# Ranking antibody variants against a NifU domain protein

The target is the NIF system FeS cluster assembly NifU N-terminal domain-containing protein.

Target sequence (residues unprefixed): MKVAEYVKQGLKNFVEAEEEGLKGSCTEGCHRVTVFVKKENGKVVDCKFNATKRCKKLLAITDYMCELVKKKGTEPTKEEILSLFPEEKERDKMENRADIALKALKEALS

Starting Fv (heavy chain H:, light chain L:, each numbered sequentially): VH: QVQLQESGPGLVKPSETLSLTCTVSGFSKKNYEDHWVRQAPGKGLEWLGVITDEDDTSYNTPFTSRLTISVDTSKNQFSLKLSSVTAADTAVYYCARIRERAELHWGQGTLVTVSS VL: EIVLTQSPDFQSVTPKEKVTITCRASQSVRDDLHWYQQKPDQSPKLLIKHASESISGIPSRFSGSGSGTDFTLTINSLEAEDAATYYCQQDYLELFTFGQGTKLEIK

Predicted starting complex, target first:
């Protein structure tokens, strides 16, 4: 699917305010994300995030990352995240946004 | 090193379209946004709008009907068009780019006077 | 719409004094608030990013603090060359916002 289609459906895990739980952040240029996770019995059970609202690729990628991590209970791979967006032409930017999102998640889980 | 230079007419007649181009050298291919900011004589900084590295535009609310920001990647340029100008649009216009370190790199600015 | 309100609008200051400038956001911008210095006929220059992060080449007398809605720029021992107009700016939301500016003059 396309990033624009994903965002149009509505983000499931975006929050305006700080959330309780474990927190991680990553910033690269204009792309900034903060991830909030809750763990139970060693597995992630909740994942919320805040990001710069102009960054549509980052918003979509981070929201889908949160969906995957809630489903798996553990960190997804970059390839798993990107597999939803095969139609996006700017692959280097998609990979960069996924790296930013995963860095924030890794910090939250560390 | 990124350098930005504004170019365009310094004088524009009321009701016409103000048109500026920013030429960027030392270009970064990732994690950038291109902005226009203006400053009326003796006044503060006013953000006009942005074009992202994903080609999305966002415009400051008073300008949504008059402002167009565009990019020409083949020339390493981005442009401003502001339609239906009045004397209130007289200002120094700055182009700016955000790069990997979240730092704005500013052009020198160009004065545009709106006068009959 | 976010409004950034700076205080004061203008201050006449003596060298070596500590100067504080405040910026209040009408809603939270987290720590996505930056401080710029602008001297006459010059482009703005970044002093502090992300509320409190230092910038290479900026004198250590400049510091920033705050998060959410309330932010402060501090000049710990004012120098004559610090006479300028200072702006806060947020980039959290889709639209950037500048504060109205604070002009510092030497007494």
């Amino acid at each position: 699917m396309k990033v624009a289609e994903y965002v149009k459906q509505g983000l499931k895990n975006f929050v305006e305010a700080e959330e309780e739980g474990l927190k991680g952040s990553c910033t690269e240029g204009c792309h900034r994300v903060t991830v909030f996770v809750k763990k139970e019995n060693g597995k992630v059970v909740d994942c919320k995030f805040n990001a710069t609202k102009r960054c549509k690729k980052l918003l979509a990628i981070t929201d889908y990352m949160c969906e995957l991590v809630k489903k798996k209970g553990t960190e997804p791979t970059k390839e798993e995240i990107l597999s939803l967006f095969p139609e996006e032409k700017e692959r280097d930017k998609m990979e960069n946004r996924a790296d930013i999102a995963l860095k924030a998640l890794k910090e939250a889980l560390s | 090193q990124v350098q930005l230079q504004e170019s365009g007419p310094g004088l524009v007649k009321p009701s016409e379209t103000l048109s500026l181009t920013c030429t960027v050298s030392g270009f970064s291919k990732k994690n950038y946004e291109d902005h226009w900011v203006r400053q009326a004589p003796g006044k503060g900084l006013e953000w006009l709008g942005v074009i992202t590295d994903e080609d999305d535009t966002s415009y400051n609310t008073p300008f949504t009907s008059r402002l167009t920001i565009s990019v020409d990647t083949s020339k390493n340029q981005f442009s401003l068009k502001l339609s239906s100008v009045t004397a209130a649009d007289t200002a120094v216009y700055y182009c700016a780019r955000i790069r990997e370190r979240a730092e704005l790199h500013w052009g020198q600015g160009t004065l545009v006077t709106v006068s009959s | 719409e976010i409004v950034l309100t700076q205080s004061p609008d203008f201050q006449s200051v003596t060298p070596k004094e500590k100067v504080t400038i405040t910026c209040r956001a009408s809603q939270s911008v987290r720590d996505d608030l930056h401080w710029y210095q602008q001297k006459p006929d010059q482009s703005p220059k970044l002093l502090i990013k992300h509320a409190s992060e230092s910038i290479s080449g900026i004198p250590s007398r400049f510091s920033g603090s705050g998060s959410g809605t309330d932010f402060t720029l501090t000049i710990n021992s004012l120098e004559a060359e610090d006479a300028a107009t200072y702006y806060c700016q947020q980039d959290y939301l889709e639209l950037f916002t500048f504060g109205q500016g604070t002009k510092l003059e030497i007494k």

All structures and binding effects here, however plausible, are computed predictions rather than measurements.

## Round 1

Problem: H:Ser58, in CDR-H2, has no consistent target contact. Briefly: H:Ser58Tyr and predicted binding?

Solution: It improves greatly, and this variant becomes the incumbent, the design to beat. The tyrosine rests against Arg54, probably supplying a broad surface where serine cannot reach.

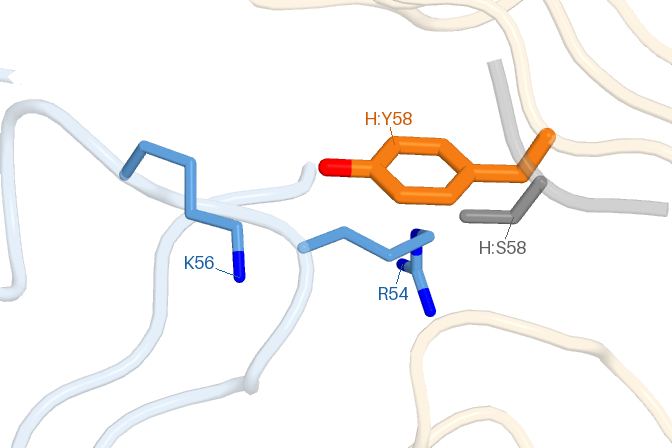
H:Ser58Tyr beside Arg54 and Lys56, with the old side chain gray, the new one orange and target residues blue. Here and below, any dashes link polar atoms that lie close in one sampled model; only those that persist from model to model count as bonds in the text.

## Round 2

Problem: H:Asn31, in CDR-H1, lies against Glu28 and His31. Gain, loss or no change from H:Asn31Asp?

Solution: A large predicted loss. The aspartate forms a salt bridge with Arg97, and L:His50 gains a hydrogen bond to Arg32. Repulsion from Glu28, or the lost packing, may outweigh these additions.

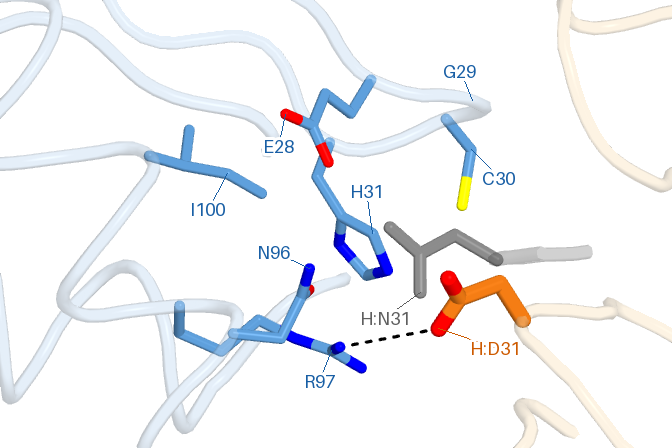
H:Asn31Asp near Glu28, His31 and Arg97.

## Round 3

Problem: H:Glu54, in CDR-H2, touches Lys57 and salt-bridges Arg97. How would you characterise the effect of H:Glu54Ala?

Solution: Very unfavourable: predicted binding suffers badly. The variant cannot be placed reliably, so its contacts are unknown, but removing an acid from this basic patch is a likely cause.

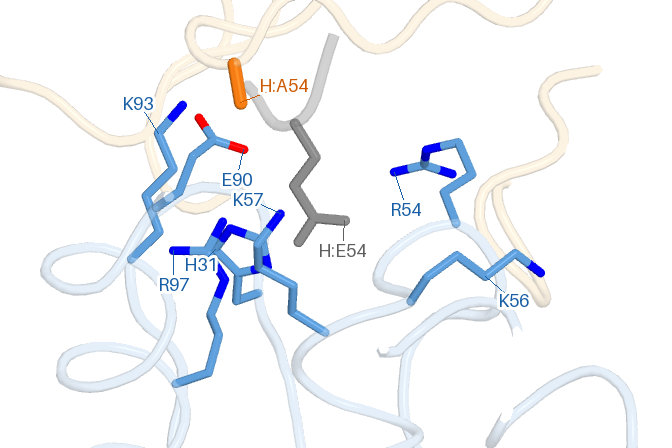
H:Glu54Ala overlaid on the earlier pose, near Lys57 and Arg97.

## Round 4

Problem: H:Asp53, in CDR-H2, salt-bridges Arg97 and has a backbone hydrogen bond with Lys93. How does H:Asp53Ser compare with the incumbent in predicted affinity?

Solution: It falls short. Serine keeps the backbone bond and hydrogen-bonds to Arg97, apparently a poor substitute for pairing opposite charges.

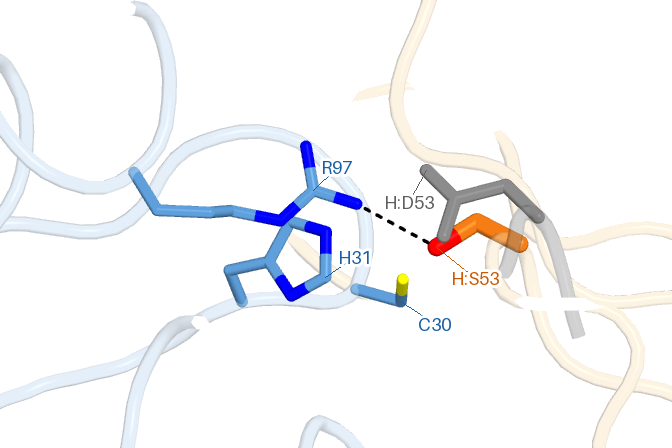
H:Asp53Ser beside His31 and Arg97.

## Round 5

Problem: H:Glu54Tyr replaces the CDR-H2 acid that meets Lys57 and Arg97. Could you tell me whether it improves affinity?

Solution: No, predicted affinity drops sharply. No trustworthy pose emerges, though the result suggests that aromatic bulk cannot replace the charge.

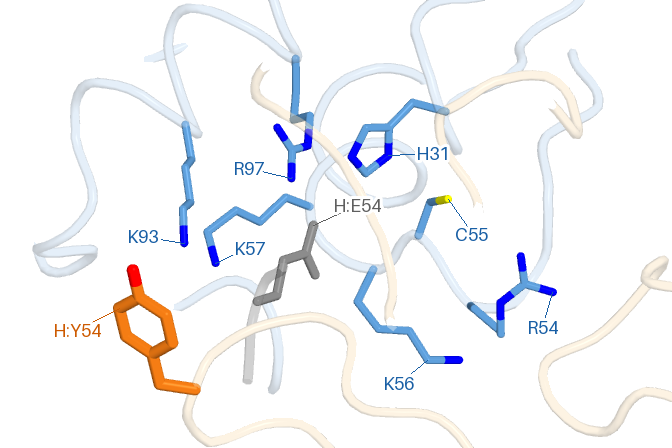
H:Glu54Tyr overlaid on the earlier pose, near Lys57 and Arg97.

## Round 6

Problem: L:Asp32, in CDR-L1, salt-bridges Arg32. Briefly: L:Asp32Gln and predicted binding?

Solution: It improves, making this the incumbent. Glutamine lies along Arg32 and hydrogen-bonds to Thr52, while Arg32 gains a hydrogen bond with L:His50 and a salt bridge with L:Glu53. The longer amide seems to add a polar contact while leaving the arginine well partnered.

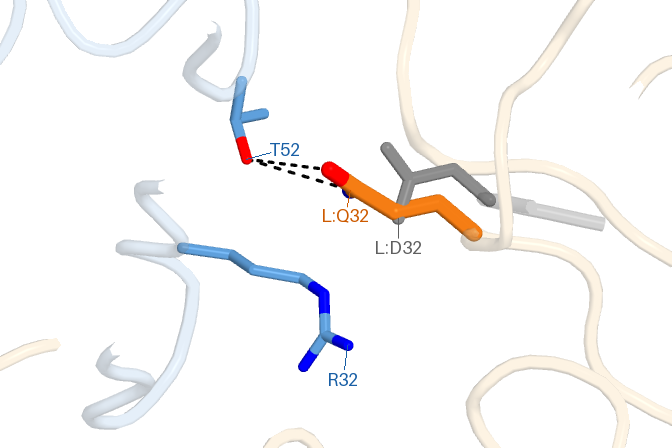
L:Asp32Gln with Arg32 and Thr52.

## Round 7

Problem: In CDR-H2, H:Asp53 now hydrogen-bonds to His31, alongside its links to Lys93 and Arg97. Gain, loss or no change from H:Asp53Tyr?

Solution: A predicted loss. Tyrosine keeps the backbone bond with Lys93 and leans on His31 and Lys93, but the Arg97 salt bridge disappears. As with serine, the missing charge probably matters most.

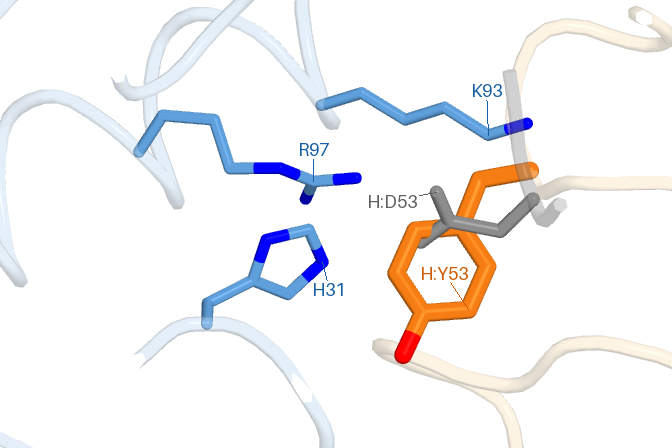
H:Asp53Tyr among His31, Lys93 and Arg97.

## Round 8

Problem: H:Glu100, in CDR-H3, only grazes Gly29. How would you characterise the effect of H:Glu100Gln?

Solution: Neutral: predicted binding is essentially unaltered, and the incumbent stays. Glutamine also skims Gly29, while H:Asp55 comes near the like-charged Glu90. The charge at H:100 appears dispensable.

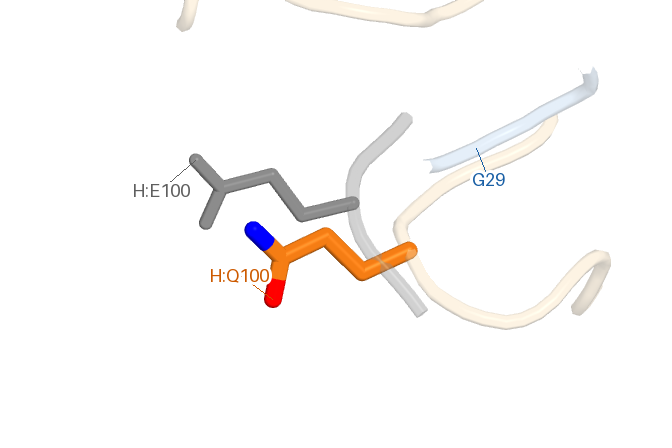
H:Glu100Gln beside Gly29.

## Round 9

Problem: In CDR-H1, H:Asn31 now hydrogen-bonds to Glu28 and Arg97 and touches His31. How does H:Asn31Tyr compare with the incumbent in predicted affinity?

Solution: It matches closely and is not kept. Tyrosine hydrogen-bonds to the Asp92 backbone and rests on Lys93 and Asn96. H:Lys30 gains a salt bridge with Asp92, but L:Glu53 loses its bridge with Arg32, and H:Asp55 approaches Glu90. These changes may cancel.

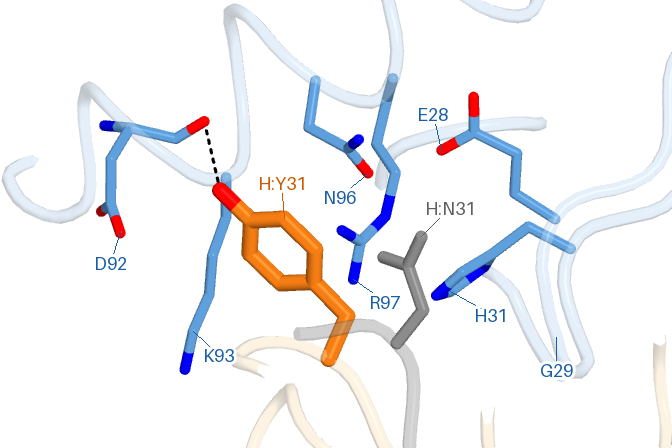
H:Asn31Tyr near Asp92, Lys93 and Asn96.

## Round 10

Problem: H:Arg99, in CDR-H3, makes only glancing contact with Gly29. Could you tell me whether H:Arg99Asp improves affinity?

Solution: Yes, predicted affinity rises greatly, and this variant becomes the incumbent. Aspartate touches Gly29 just as lightly, so contacts do not explain the gain. Reversing the charge might suit the largely basic site or alter the loop's preferred shape.

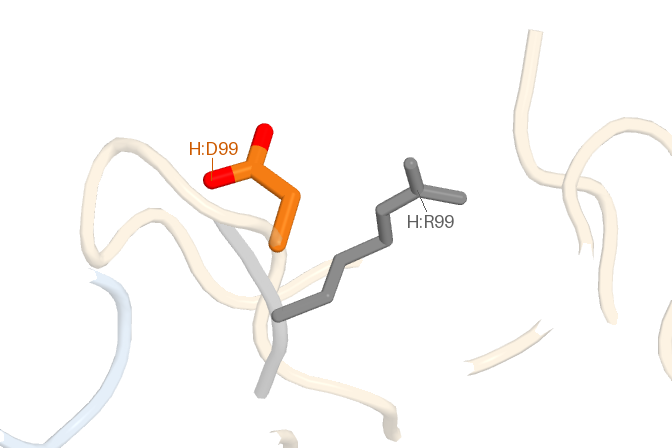
H:Arg99Asp, with no target residue close enough to draw.

## Round 11

Problem: H:Ile98, in CDR-H3, sits against Gly29 and Cys30. Briefly: H:Ile98Thr and predicted binding?

Solution: No appreciable effect, so isoleucine stays. Threonine only brushes Cys30, and L:Glu94 loses contact with Lys53, suggesting that this packing contributes little.

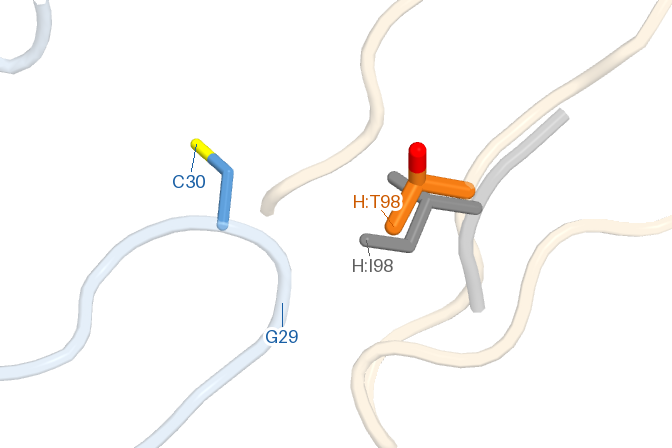
H:Ile98Thr beside Gly29 and Cys30.

## Round 12

Problem: L:Tyr92, in CDR-L3, hydrogen-bonds to Glu16 and Asn50, lies against Asn50 and Lys53, and bonds backbone to backbone with Lys53. Gain, loss or no change from L:Tyr92Ala?

Solution: A predicted loss. Alanine retains only the backbone bond. L:Arg30 also loses its Glu18 salt bridge and L:His50 its Arg32 hydrogen bond, although H:Asn31 gains contacts with Glu28 and Cys30. The ring and hydroxyl probably help seat the light chain.

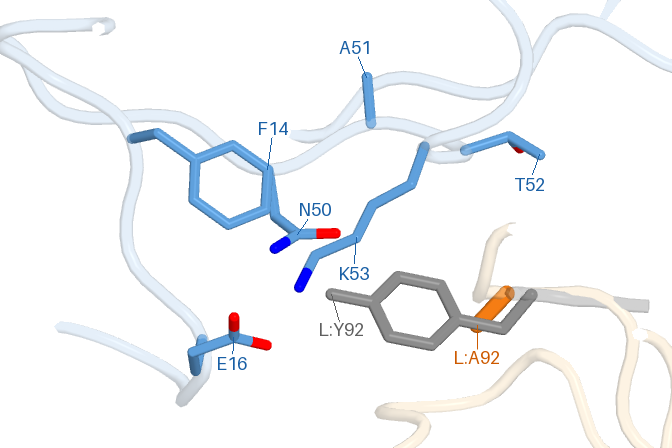
L:Tyr92Ala near Glu16, Asn50 and Lys53.

## Round 13

Problem: L:Leu93, in CDR-L3, touches Lys53 and has a backbone hydrogen bond with Arg54. How would you characterise the effect of L:Leu93Trp?

Solution: Neutral: modelled binding hardly moves, and leucine stays. Tryptophan preserves those contacts, while L:Tyr92 gains packing against Thr52 and L:Glu94 loses it against Lys53. Extra bulk seems to be tolerated without adding much.

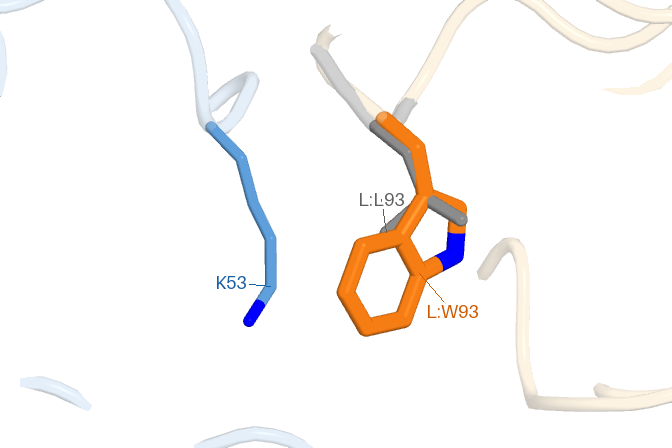
L:Leu93Trp beside Lys53.

## Round 14

Problem: In CDR-H1, H:Asn31 now hydrogen-bonds to Asn96 and Arg97. How does H:Asn31Met compare with the incumbent in predicted affinity?

Solution: It is about level and is not adopted. Methionine finds no lasting partner and L:Glu94 leaves Lys53, but H:Tyr32 settles against Glu28 and His31, hydrogen-bonding to Glu28. This neighbour may compensate.

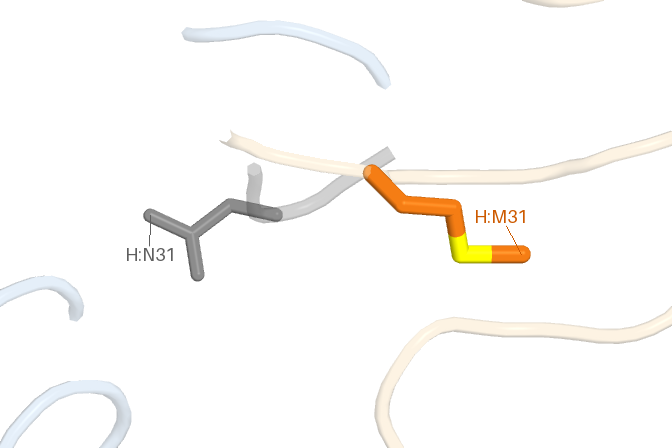
H:Asn31Met, with the old binder overlaid on the new pose and no target residue close enough to draw.

## Round 15

Problem: H:Tyr32, in CDR-H1, has no persistent target contact in the incumbent. Could you tell me whether H:Tyr32Asn improves affinity?

Solution: No, predicted affinity is steady, and tyrosine stays. Asparagine is similarly unengaged, though H:Asn31 now touches Glu28. The ring probably contributes little in this design.

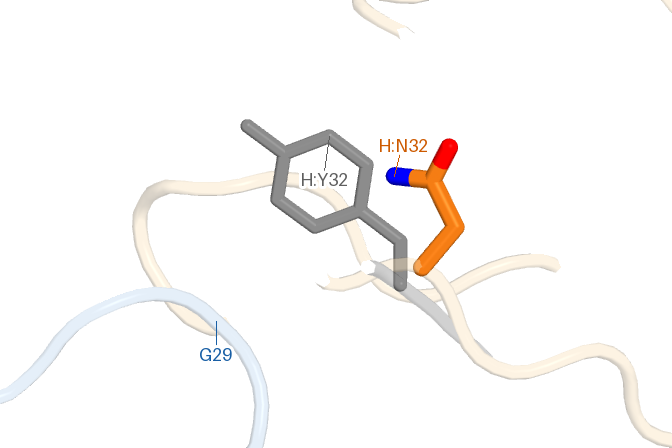
H:Tyr32Asn near Gly29.

## Round 16

Problem: In CDR-H2, H:Glu54 still touches Lys57 and salt-bridges Arg97. Briefly: H:Glu54Gln and predicted binding?

Solution: It is impaired. Glutamine rests on Lys57 and hydrogen-bonds to it, and H:Asn31 meets Glu28, but the Arg97 bridge is gone. Because glutamine nearly preserves the shape, this points to charge as the missing ingredient.

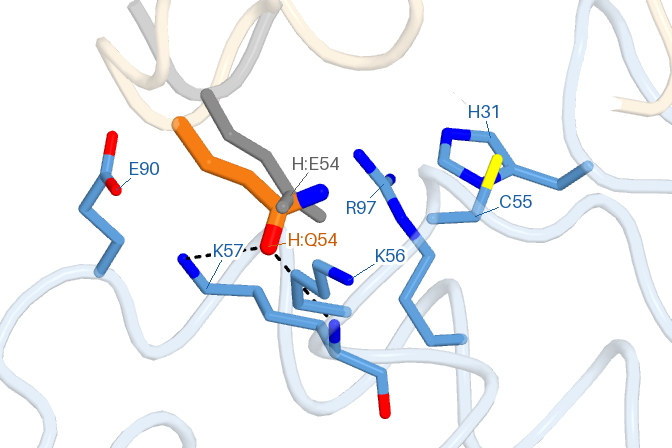
H:Glu54Gln near Lys57 and Arg97.

## Round 17

Problem: L:Gln32, in CDR-L1, lies along Arg32 and hydrogen-bonds to Thr52. Gain, loss or no change from L:Gln32Leu?

Solution: A large predicted loss. Leucine still touches Arg32 but cannot hydrogen-bond to Thr52, and new H:Asn31 contacts with Glu28 and Cys30 do not make up the difference. Since glutamine also outranks aspartate, this position seems to need both polarity and reach.

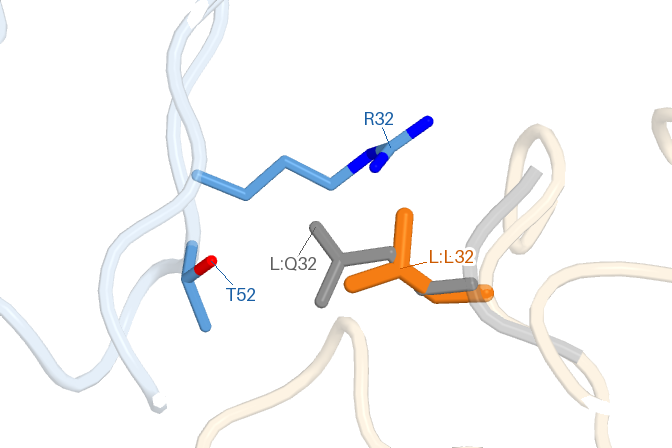
L:Gln32Leu with Arg32 and Thr52.

## The highest-ranked design

The final incumbent carries H:Ser58Tyr + L:Asp32Gln + H:Arg99Asp and is predicted to bind far better than the starting Fv.

Its sequence: VH: QVQLQESGPGLVKPSETLSLTCTVSGFSKKNYEDHWVRQAPGKGLEWLGVITDEDDTYYNTPFTSRLTISVDTSKNQFSLKLSSVTAADTAVYYCARIDERAELHWGQGTLVTVSS VL: EIVLTQSPDFQSVTPKEKVTITCRASQSVRDQLHWYQQKPDQSPKLLIKHASESISGIPSRFSGSGSGTDFTLTINSLEAEDAATYYCQQDYLELFTFGQGTKLEIK

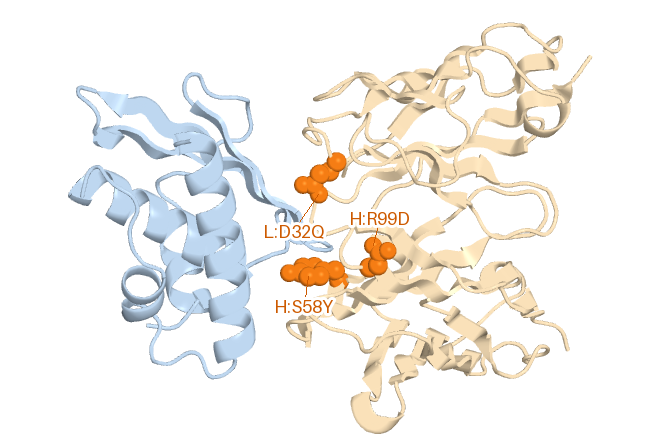
The whole final complex, with the target pale blue, the binder pale orange and side chains that differ from the start as orange spheres.

## What this target wants

The predictions favour acids facing the target's basic helices. H:Asp53 and H:Glu54 both pair with Arg97, and every uncharged replacement tried ranks lower. Aspartate is also strongly preferred to arginine at H:99, despite minimal contact. Acid does not help everywhere, however: H:31, near Glu28, tolerates asparagine, tyrosine and methionine but fares badly with aspartate.

Tyrosine is favoured at H:58, where it joins H:Glu33, L:Glu94 and L:Phe96 around Arg54, and at L:92, where it combines packing with hydrogen bonds to Glu16 and Asn50. At L:32, the preference is for a polar side chain long enough to reach Thr52, while L:Asp31, L:His50 and L:Glu53 engage Arg32.

The mutations tried at H:32, H:98, H:100 and L:93 make little predicted difference. The changes to avoid, according to the predictions, are neutralising H:53 or H:54, placing aspartate at H:31, trimming L:92 to alanine, and exchanging the amide at L:32 for hydrophobic leucine.